# Fitting a minibinder to a Rho GTPase-activating protein

How can a small helical protein cover exposed hydrocarbon while also satisfying the charged and polar groups around it? That is the problem posed by this site on Rho GTPase-activating protein 32-like from Galliformes, where nonpolar side chains lie among lysines, arginines and serines.

Target sequence: MPPKELSRWWRGKHGFQVGFFPSECVELIKDKVPQSLIDSVPKPASKKQGKIITFLRSLVKARPKKAKQRETVKEGVFGCDLGEYLLHSGQDVPQVLKSCAEFIEQHGMVQGIYRLSGVASKIQKLRQEFESEQVPELTDVRDIHSVSSLCKMYFRELPSPLLSDHLYEKFSEAVSAATDEERLVRMQDVLQQLPPPHYRTLEYLMRHLACLAGSCSITNMHAKNLAIVWAPNLLRSSQSESACVSGGAAFMEVQTQSAVVEFILNHTDVLFSSKSASDVGDGAGNLGGMVDHHRS

Starting minibinder, 88 residues: SEEEERRMLTKQYIDIIINILQDFWDRIDEQEDEEEFMEENAAAIEAVLEQAAADGLEEAVDNVYDAMAKVVETNGTLESILALLEAI

Here is the predicted structure of the unmutated complex.
Amino acid sequence: MPPKELSRWWRGKHGFQVGFFPSECVELIKDKVPQSLIDSVPKPASKKQGKIITFLRSLVKARPKKAKQRETVKEGVFGCDLGEYLLHSGQDVPQVLKSCAEFIEQHGMVQGIYRLSGVASKIQKLRQEFESEQVPELTDVRDIHSVSSLCKMYFRELPSPLLSDHLYEKFSEAVSAATDEERLVRMQDVLQQLPPPHYRTLEYLMRHLACLAGSCSITNMHAKNLAIVWAPNLLRSSQSESACVSGGAAFMEVQTQSAVVEFILNHTDVLFSSKSASDVGDGAGNLGGMVDHHRS
Amino acid sequence: SEEEERRMLTKQYIDIIINILQDFWDRIDEQEDEEEFMEENAAAIEAVLEQAAADGLEEAVDNVYDAMAKVVETNGTLESILALLEAI
């Protein structure tokens, strides 16, 4: 365990590594610098921390030992590596994503889309139907929050995150550049380093979310809100264990994840334009005005 | 409106708590020292709640603690706490 000298070492016993968090990323929350970043010195356990520990212990005691650890199933849909799944299935993007996005774009003018959770039993039923040989037809609008929950679950369960974890530092550095022009150039460069199946799937997802952000007056889900609820499903730091060492480190990781996703979401047309203008026109626009081209 | 801005900020803090819980759940079975991992995650959650209180969201913070207590009392699951948090 390294000595606790100065607060620049946000430490964990599990291989904590110092991330790159330029002061410009802190600017995104500048009026709200967390007190926990200032209080990096360990303190005695509080009564409230004890309540939280009791709660976490209760969850651990109640868990099925195997339910949270899923081995990759090469022939399944959920929990399967994205590239392997798409290669095996012959699809360009995951069927779960395509089916959910189309349903949500057709019926998703509801408040809190992607933030509100669906019904656990319905989500599991839909999950099992997508694992079968017959892709379910999504028709019941009462399922909208279960469908959105399922879509996020697909990405959360990927063995390798959509925004490849070995590129995390490059994503973070790209969004931290001083000017929008530099941020765009650097982000484009990092995106080109994604494996092709990840790149295609990310483009589809970001265009879907940008479409929903264009309806924020009805959904109350602006681009920032969508980025916050989606980011932890899409990327994780290679230092993810260290994010639990202090609240300051965890808070900064969430802010970084959200900033990356928000930037990509707000610049989808530019970031994907060199490749996508003619390709997107082939089919994505057929859902009743859902493609009124929020890309600008 | 000021009320809508308060709700949006509350949702952001709640989403941060949910993210910590999901990461905790995904990684707890990999830990050699589960108690230490619980202590680390509890400290992270407390720091987020302290920041939310500093931002004037004391009622939401109380509701988070009430939700955790209810889950303990009912031997609830991750889904139980997530449903309660999303209702805040």
């Amino acid at each position: 365990m390294p000595p606790k000298e100065l607060s620049r070492w946000w430490r964990g016993k599990h291989g904590f590594q110092v991330g790159f968090f330029p002061s410009e990323c802190v600017e995104l929350i500048k009026d709200k610098v967390p007190q926990s970043l200032i209080d990096s010195v360990p303190k005695p356990a509080s009564k409230k921390q004890g309540k939280i520990i009791t709660f976490l212990r209760s969850l651990v005691k109640a868990r099925p030992k195997k339910a949270k650890q899923r081995e990759t199933v090469k022939e399944g849909v959920f929990g399967c590596d994205l590239g392997e799944y798409l290669l095996h299935s012959g699809q360009d993007v995951p069927q779960v994503l395509k089916s959910c996005a189309e349903f949500i774009e057709q019926h998703g003018m509801v408040q809190g889309i992607y933030r509100l959770s669906g019904v656990a039993s319905k989500i599991q039923k839909l999950r099992q139907e997508f694992e079968s040989e017959q892709v379910p037809e999504l028709t019941d609008v009462r399922d909208i929050h279960s469908v959105s929950s399922l879509c996020k679950m697909y990405f959360r369960e990927l063995p390798s995150p959509l925004l490849s974890d070995h590129l995390y530092e490059k994503f973070s550095e790209a969004v931290s550049a001083a000017t929008d022009e530099e941020r765009l150039v650097r982000m484009q460069d990092v995106l080109q380093q994604l494996p092709p199946p990840h790149y295609r799937t990310l483009e589809y997802l970001m265009r879907h979310l940008a479409c929903l952000a264009g309806s924020c007056s009805i959904t109350n889900m602006h681009a920032k809100n969508l980025a916050i609820v989606w980011a932890p499903n899409l990327l994780r730091s290679s230092q993810s264990e260290s994010a639990c060492v202090s609240g300051g480190a965890a808070f900064m990781e969430v802010q970084t994840q959200s900033a990356v996703v928000e930037f990509i979401l707000n610049h989808t047309d530019v970031l994907f334009s060199s490749k996508s203008a003619s390709d997107v026109g082939d089919g994505a626009g057929n859902l009743g005005g859902m493609v009124d081209h929020h890309r600008s | 409106s000021e009320e809508e801005e308060r709700r949006m900020l509350t949702k952001q803090y709640i989403d941060i708590i949910i993210n910590i819980l999901q990461d905790f759940w995904d990684r707890i079975d990999e830990q050699e020292d589960e108690e230490e991992f619980m202590e680390e995650n509890a400290a992270a959650i407390e720091a987020v709640l302290e920041q939310a209180a500093a931002d004037g969201l004391e009622e939401a913070v109380d509701n988070v603690y009430d939700a955790m207590a209810k889950v303990v009392e009912t031997n609830g699951t991750l889904e139980s706490i997530l449903a309660l948090l999303e209702a805040i």

Every structure here, and every gain, loss or lack of change in binding, is a computational estimate rather than a measurement. Each mutant is compared with its parent sequence, the best design up to that point. Residues belong to the binder unless marked as the target's.

## Mutant 1

Would I20D, E34W, Q51E and E79M strengthen the binder's grip on the target?

No, the predicted grip is far weaker. E34W removes a salt bridge to target R63, while the other positions had little or no contact. The mutant cannot be placed reliably on the target, so the cause stays uncertain.

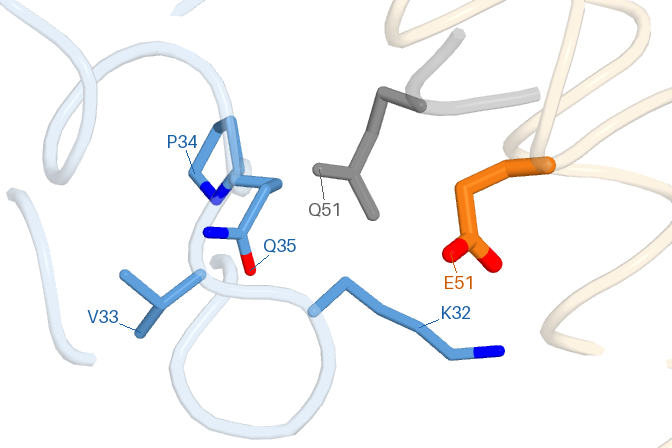
Q51E laid onto the parent's pose, with the old side chain gray, the new one orange, and target K32, V33, P34 and Q35 blue. Here and below, any dashes link polar atoms that lie close in one sampled model; the text goes by what most predictions agree on, which may be fewer bonds.

## Mutant 2

After M8R, K11A, R27V and L49E, does binding go down?

Yes, predicted binding falls sharply. R27V gives up a salt bridge to target E241, and L49E puts a charge where leucine grazed the nonpolar target I52. Either might hurt, but no dependable binding arrangement emerges to test this.

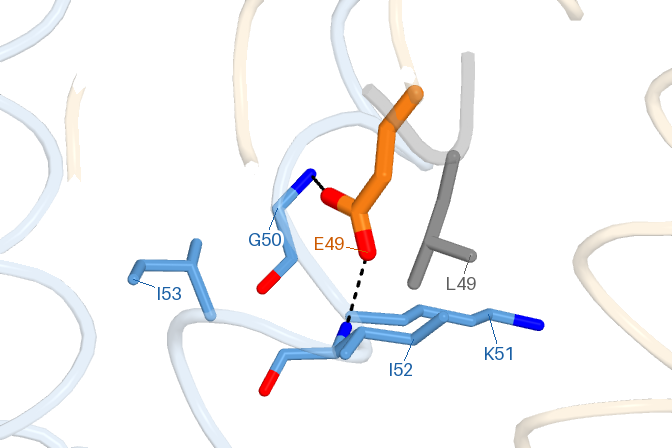
L49E beside target G50, K51, I52 and I53.

## Mutant 3

Is the combination of M8E, K11Q, W25D and Y65W beneficial, detrimental or neutral?

It is predicted to be severely detrimental. In the parent sequence, W25 rests on target L59 and R63, and Y65 on target K48 and I52. Aspartate probably cannot replace tryptophan's broad surface, although the mutant's placement is too uncertain to show what happens.

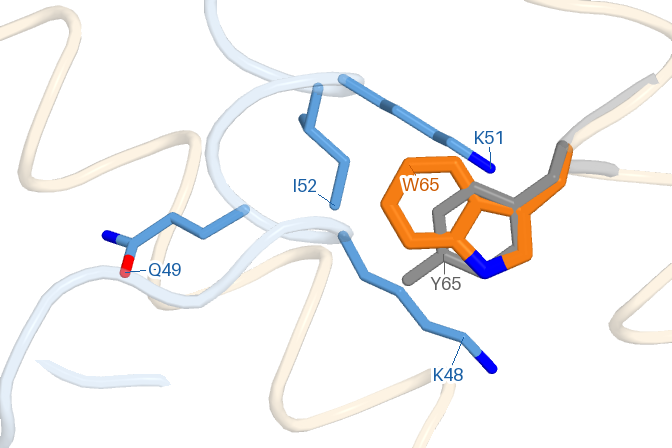
Y65W laid onto the parent's pose near target K48, Q49, K51 and I52.

## Mutant 4

Would I14W and E35W make binding any different from the parent sequence's?

No, predicted binding is essentially unchanged, and the parent sequence stays. As the binder shifts, position 35 trades a salt bridge with target R57 for packing against target I53, perhaps an even exchange. Position 14 loses only a glancing contact with target R115.

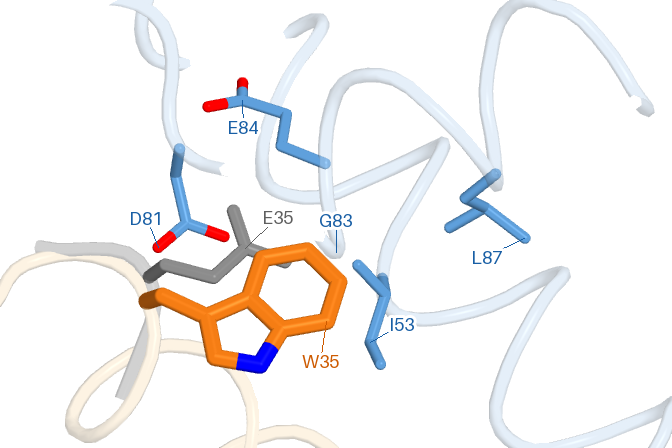
E35W near target I53, E84 and L87, with the parent laid onto the mutant's pose.

## Mutant 5

Would E46K and Y65L tighten the binder's hold?

No, the modelled hold weakens. The binder docks differently: position 46 moves from target Q49 to target L59, and position 65 leaves target K48 and I52 for target W10 and R63. A new positive charge beside a lysine-rich helix, or the missing ring, may disfavor the original fit.

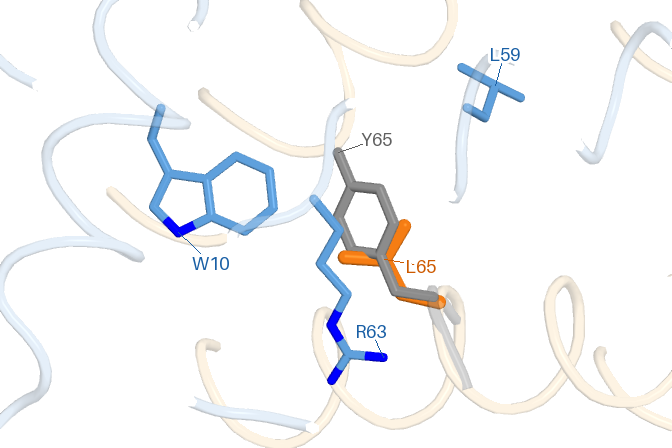
Y65L near target W10, L59 and R63, with the parent laid onto the mutant's pose.

## Mutant 6

Does binding drop after Q22E and E46Q?

No, predicted binding rises instead, and both swaps are carried forward. Q46 keeps the packing against target Q49 and adds a hydrogen bond to target S46. Position 22 only brushes target R156, before and after. The amide's new bond is a plausible explanation, but neither swap is tested alone.

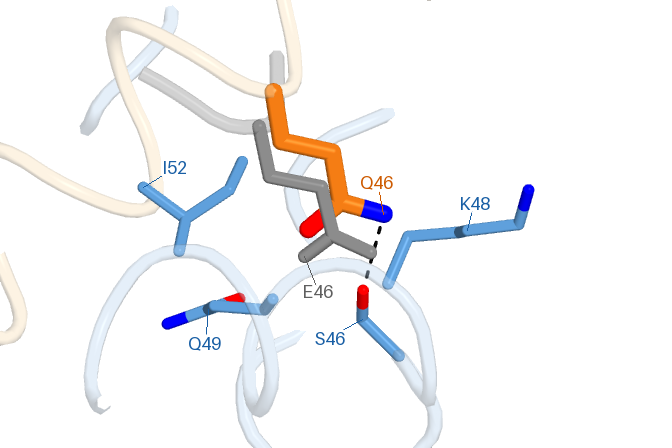
E46Q among target S46, K48, Q49 and I52.

## Mutant 7

Which word fits Q12M with V71I: beneficial, detrimental or neutral?

Detrimental, by prediction. M12 still lies against target K224 and I228 and also reaches target W9, while I71 stays on target F55. The binder shifts, but these contacts do not explain the loss.

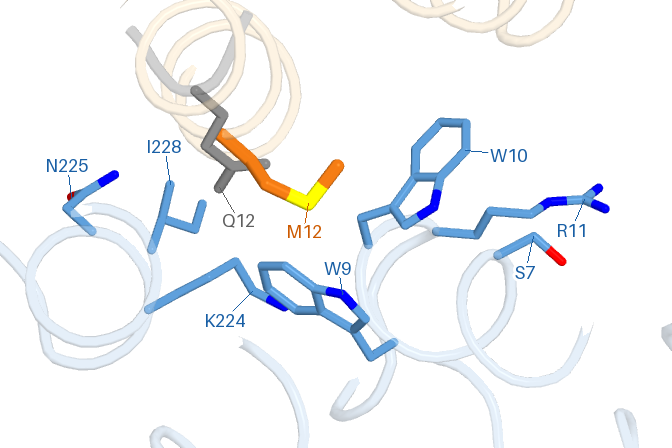
Q12M near target W9, K224, N225 and I228.

## Mutant 8

Would a binder carrying L9K and A43L bind any differently from the parent sequence?

Yes, it is expected to bind more weakly. Position 9 has no lasting target contact in either form. A43 skimmed target Q49 and G247, whereas L43 settles against target V245. The contacts offer no clear reason for the decline.

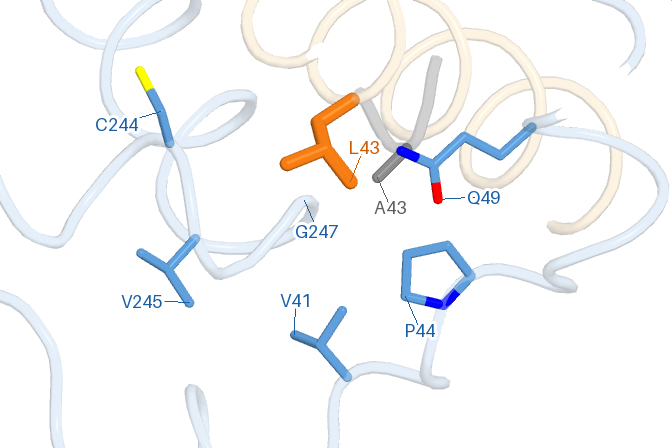
A43L near target Q49, C244, V245 and G247.

## Mutant 9

Would Q12E, E22Q, F24Y and R27T strengthen the grip?

Yes, the computed grip strengthens, and this mutant becomes the parent sequence. Y24 preserves the ring's packing on target L56 and V60, and its hydroxyl allows a hydrogen bond to the backbone of target L56. E12 leaves target I228 but stays against target K224, whose charge may favor an acid. The restored Q22 grazes target K152, and T27 gives up only a faint contact with target S240. The gain belongs to the whole set.

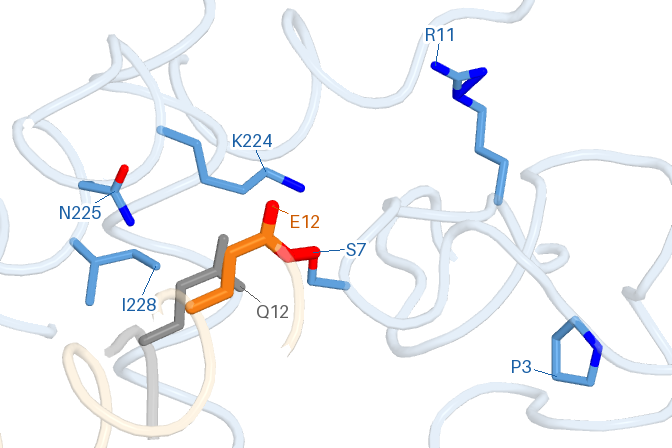
Q12E near target R11, K224, N225 and I228.

## Mutant 10

With K11R, D29I, L49M and E86F in place, does binding decline?

Yes, predicted binding declines steeply. D29 formed a salt bridge with target R63, while E86 paired with target R115 and hydrogen-bonded to target Q111. The binder now sits differently, with I29 against target K48 and the other new residues making no persistent contact. Stripping both arginines of these acidic partners is a likely cause.

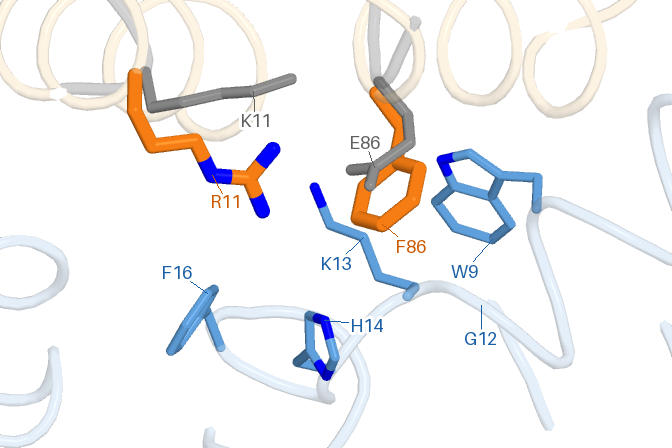
E86F and K11R near target W9, K13, H14 and F16, with the parent laid onto the mutant's pose.

## Mutant 11

Are D23N and M68I together beneficial, detrimental or neutral?

They are strongly detrimental in the prediction. M68 spanned target I52 and F55, but the shorter, branched I68 reaches only the latter. Position 23 loses its charge and drifts from target R156 toward target P232. In the shifted complex, N19 gains packing on target I228, but D15, I16 and W25 lose theirs on target V229, V254 and P64, respectively. Lost reach or lost charge could be responsible.

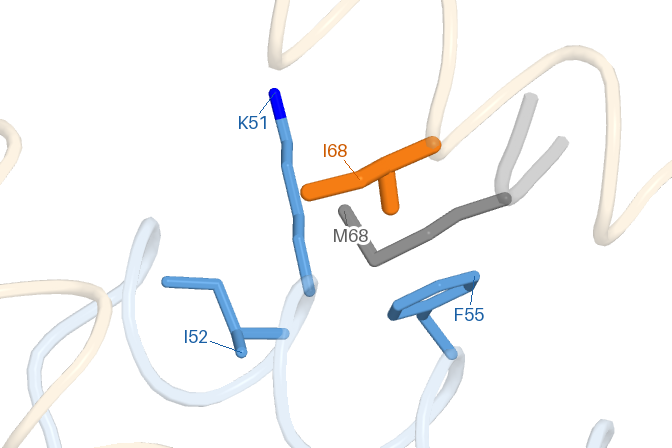
M68I beside target K51, I52 and F55.

## Mutant 12

Would D15E and Q46F change how well the parent sequence binds?

Yes, modelled binding becomes much weaker. E15 retains the salt bridge to target R115 but loses the hydrogen bond to target N225 and the packing on target I228. F46 spreads over target K48, Q49 and I52. As the binder shifts, E50 pairs with target K48 and W25 leaves target P64. Side-chain length may matter at position 15, though Q46F could share the blame.

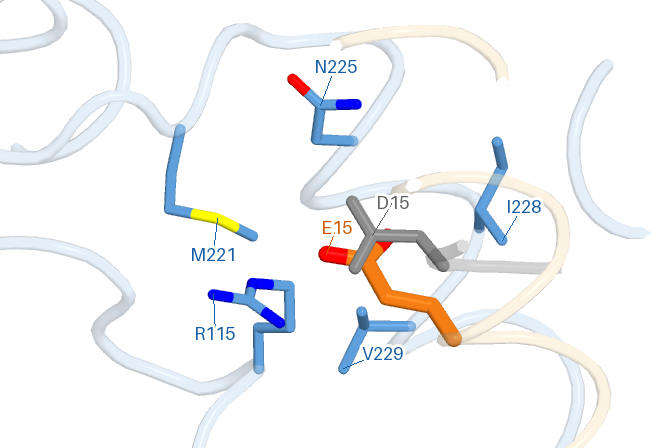
D15E among target R115, N225, I228 and V229.

## Mutant 13

Would D23Y and D55I give the binder a firmer hold?

No, the expected hold is far looser. The binder adopts another orientation, in which Y23 lies against target R115 and bonds to its backbone, while I55 just reaches target A250. Like D23N, D23Y removes an acid near target R156, which suggests that the charge is useful, although neither swap is isolated.

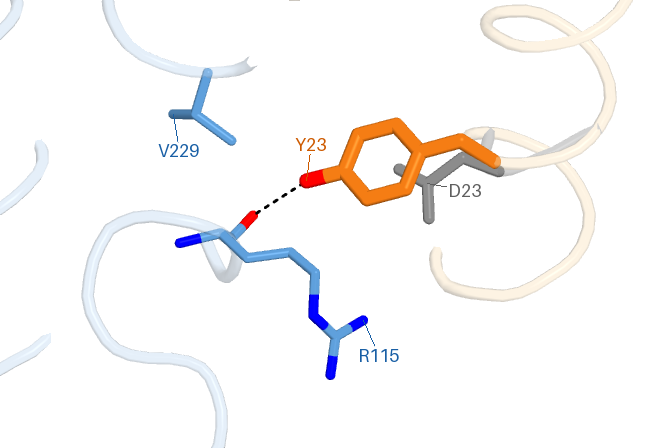
D23Y near target R115 and V229, with the parent laid onto the mutant's pose.

## Mutant 14

Does binding fall after D15Y and L82Y?

Yes, computed binding falls a long way. D15 paired with target R115, hydrogen-bonded to target N225 and nestled against target I228 and V229, while L82 touched target S117. Neither tyrosine keeps a stable contact. The binder shifts, parting N19 from target P232 and costing W25 its backbone hydrogen bond to target R63 and its packing on target P64. A bulky ring probably cannot do the small acid's job.

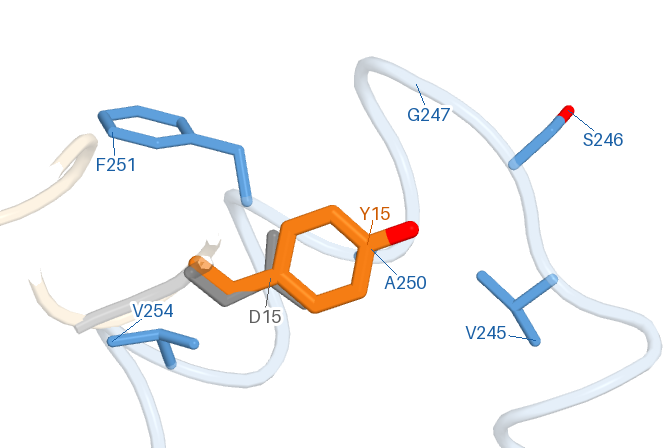
D15Y near target V245, A250, F251 and V254, with the parent laid onto the mutant's pose.

## Mutant 15

Should Y24F with E86K be called beneficial, detrimental or neutral?

The pair is predicted to be detrimental. F24 still covers target L56 and V60 but cannot make tyrosine's hydrogen bond. K86 bonds to target S117 and the backbone of target R115, yet forfeits the salt bridge to that arginine and the bond to target Q111. The binder shifts, and W25 loses its backbone hydrogen bond to target R63. Both the missing hydroxyl and the reversed charge may contribute.

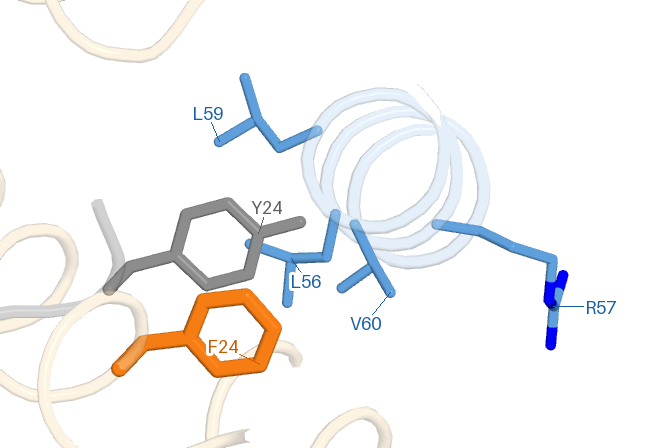
Y24F beside target L56, R57, L59 and V60.

## Mutant 16

Would M38F and L82E leave binding any different from the parent sequence's?

Yes, predicted binding is stronger, and both swaps are kept. M38 lay on target L56 and R57, whereas F38 covers target R57 and V60. E82 packs against target L116 and S117 and hydrogen-bonds to that serine's side chain and backbone, which leucine's side chain cannot do. Elsewhere, Q22 gains a bond to the backbone of target R115, and Y24 reaches target L59. The acid seems well matched to this loop, but its effect cannot be separated from that of M38F.

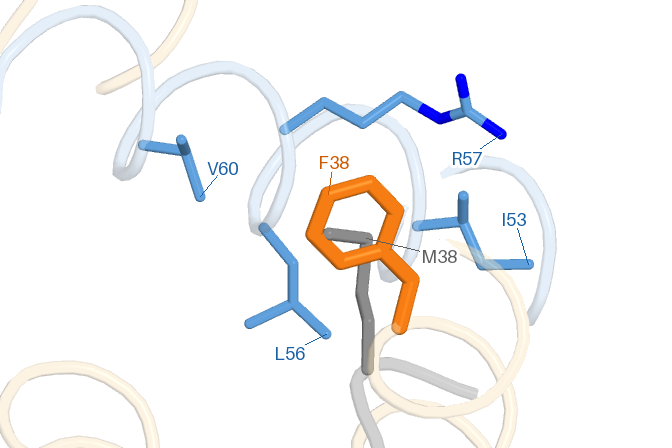
M38F beside target I53, L56, R57 and V60.

## What this target wants from a binder

Mutant 16 is the best design overall and is predicted to bind far better than the start. It carries Q12E, F24Y, R27T, M38F, E46Q and L82E.

Final sequence: SEEEERRMLTKEYIDIIINILQDYWDTIDEQEDEEEFFEENAAAIQAVLEQAAADGLEEAVDNVYDAMAKVVETNGTLESIEALLEAI

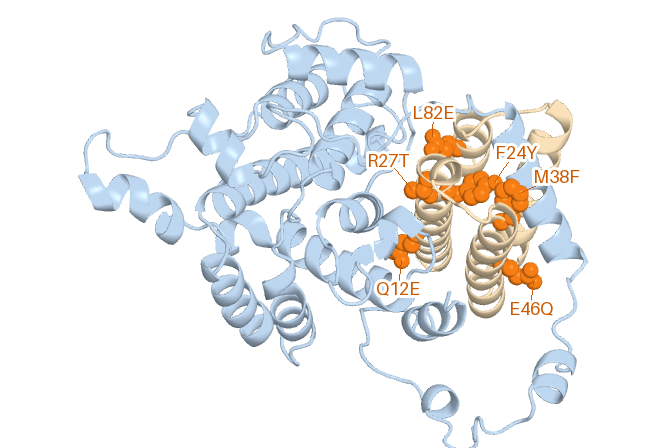
The final complex, with the target pale blue, the binder pale orange and the side chains that differ from the start as orange spheres.

The predictions favor nonpolar and aromatic cover along the target helix bearing I52, F55, L56, L59 and V60. L21, M68, V71, V72 and I81 gather around target F55, while Y24, W25, F38 and Y65 lay rings along that helix. Hydrogen bonds from Y24 and Q46 accompany this packing, and D29 and E35 pair with target R63 and R57, respectively.

Around the target's R115 loop and nearby helices, the predictions favor acids: a short D15 between target R115 and N225, E86 at target Q111 and R115, E82 at target S117, D23 at target R156 and E12 beside target K224.

They disfavor mutants that remove the acids at 15, 23, 29 or 86, lengthen D15, shorten M68, or strip the rings from 25 or 65. Because the swaps always come in groups, each of these warnings is an inference. Extra hydrophobic bulk is no dependable route to better predicted binding, and the favored designs keep the main packing while adding hydrogen bonds.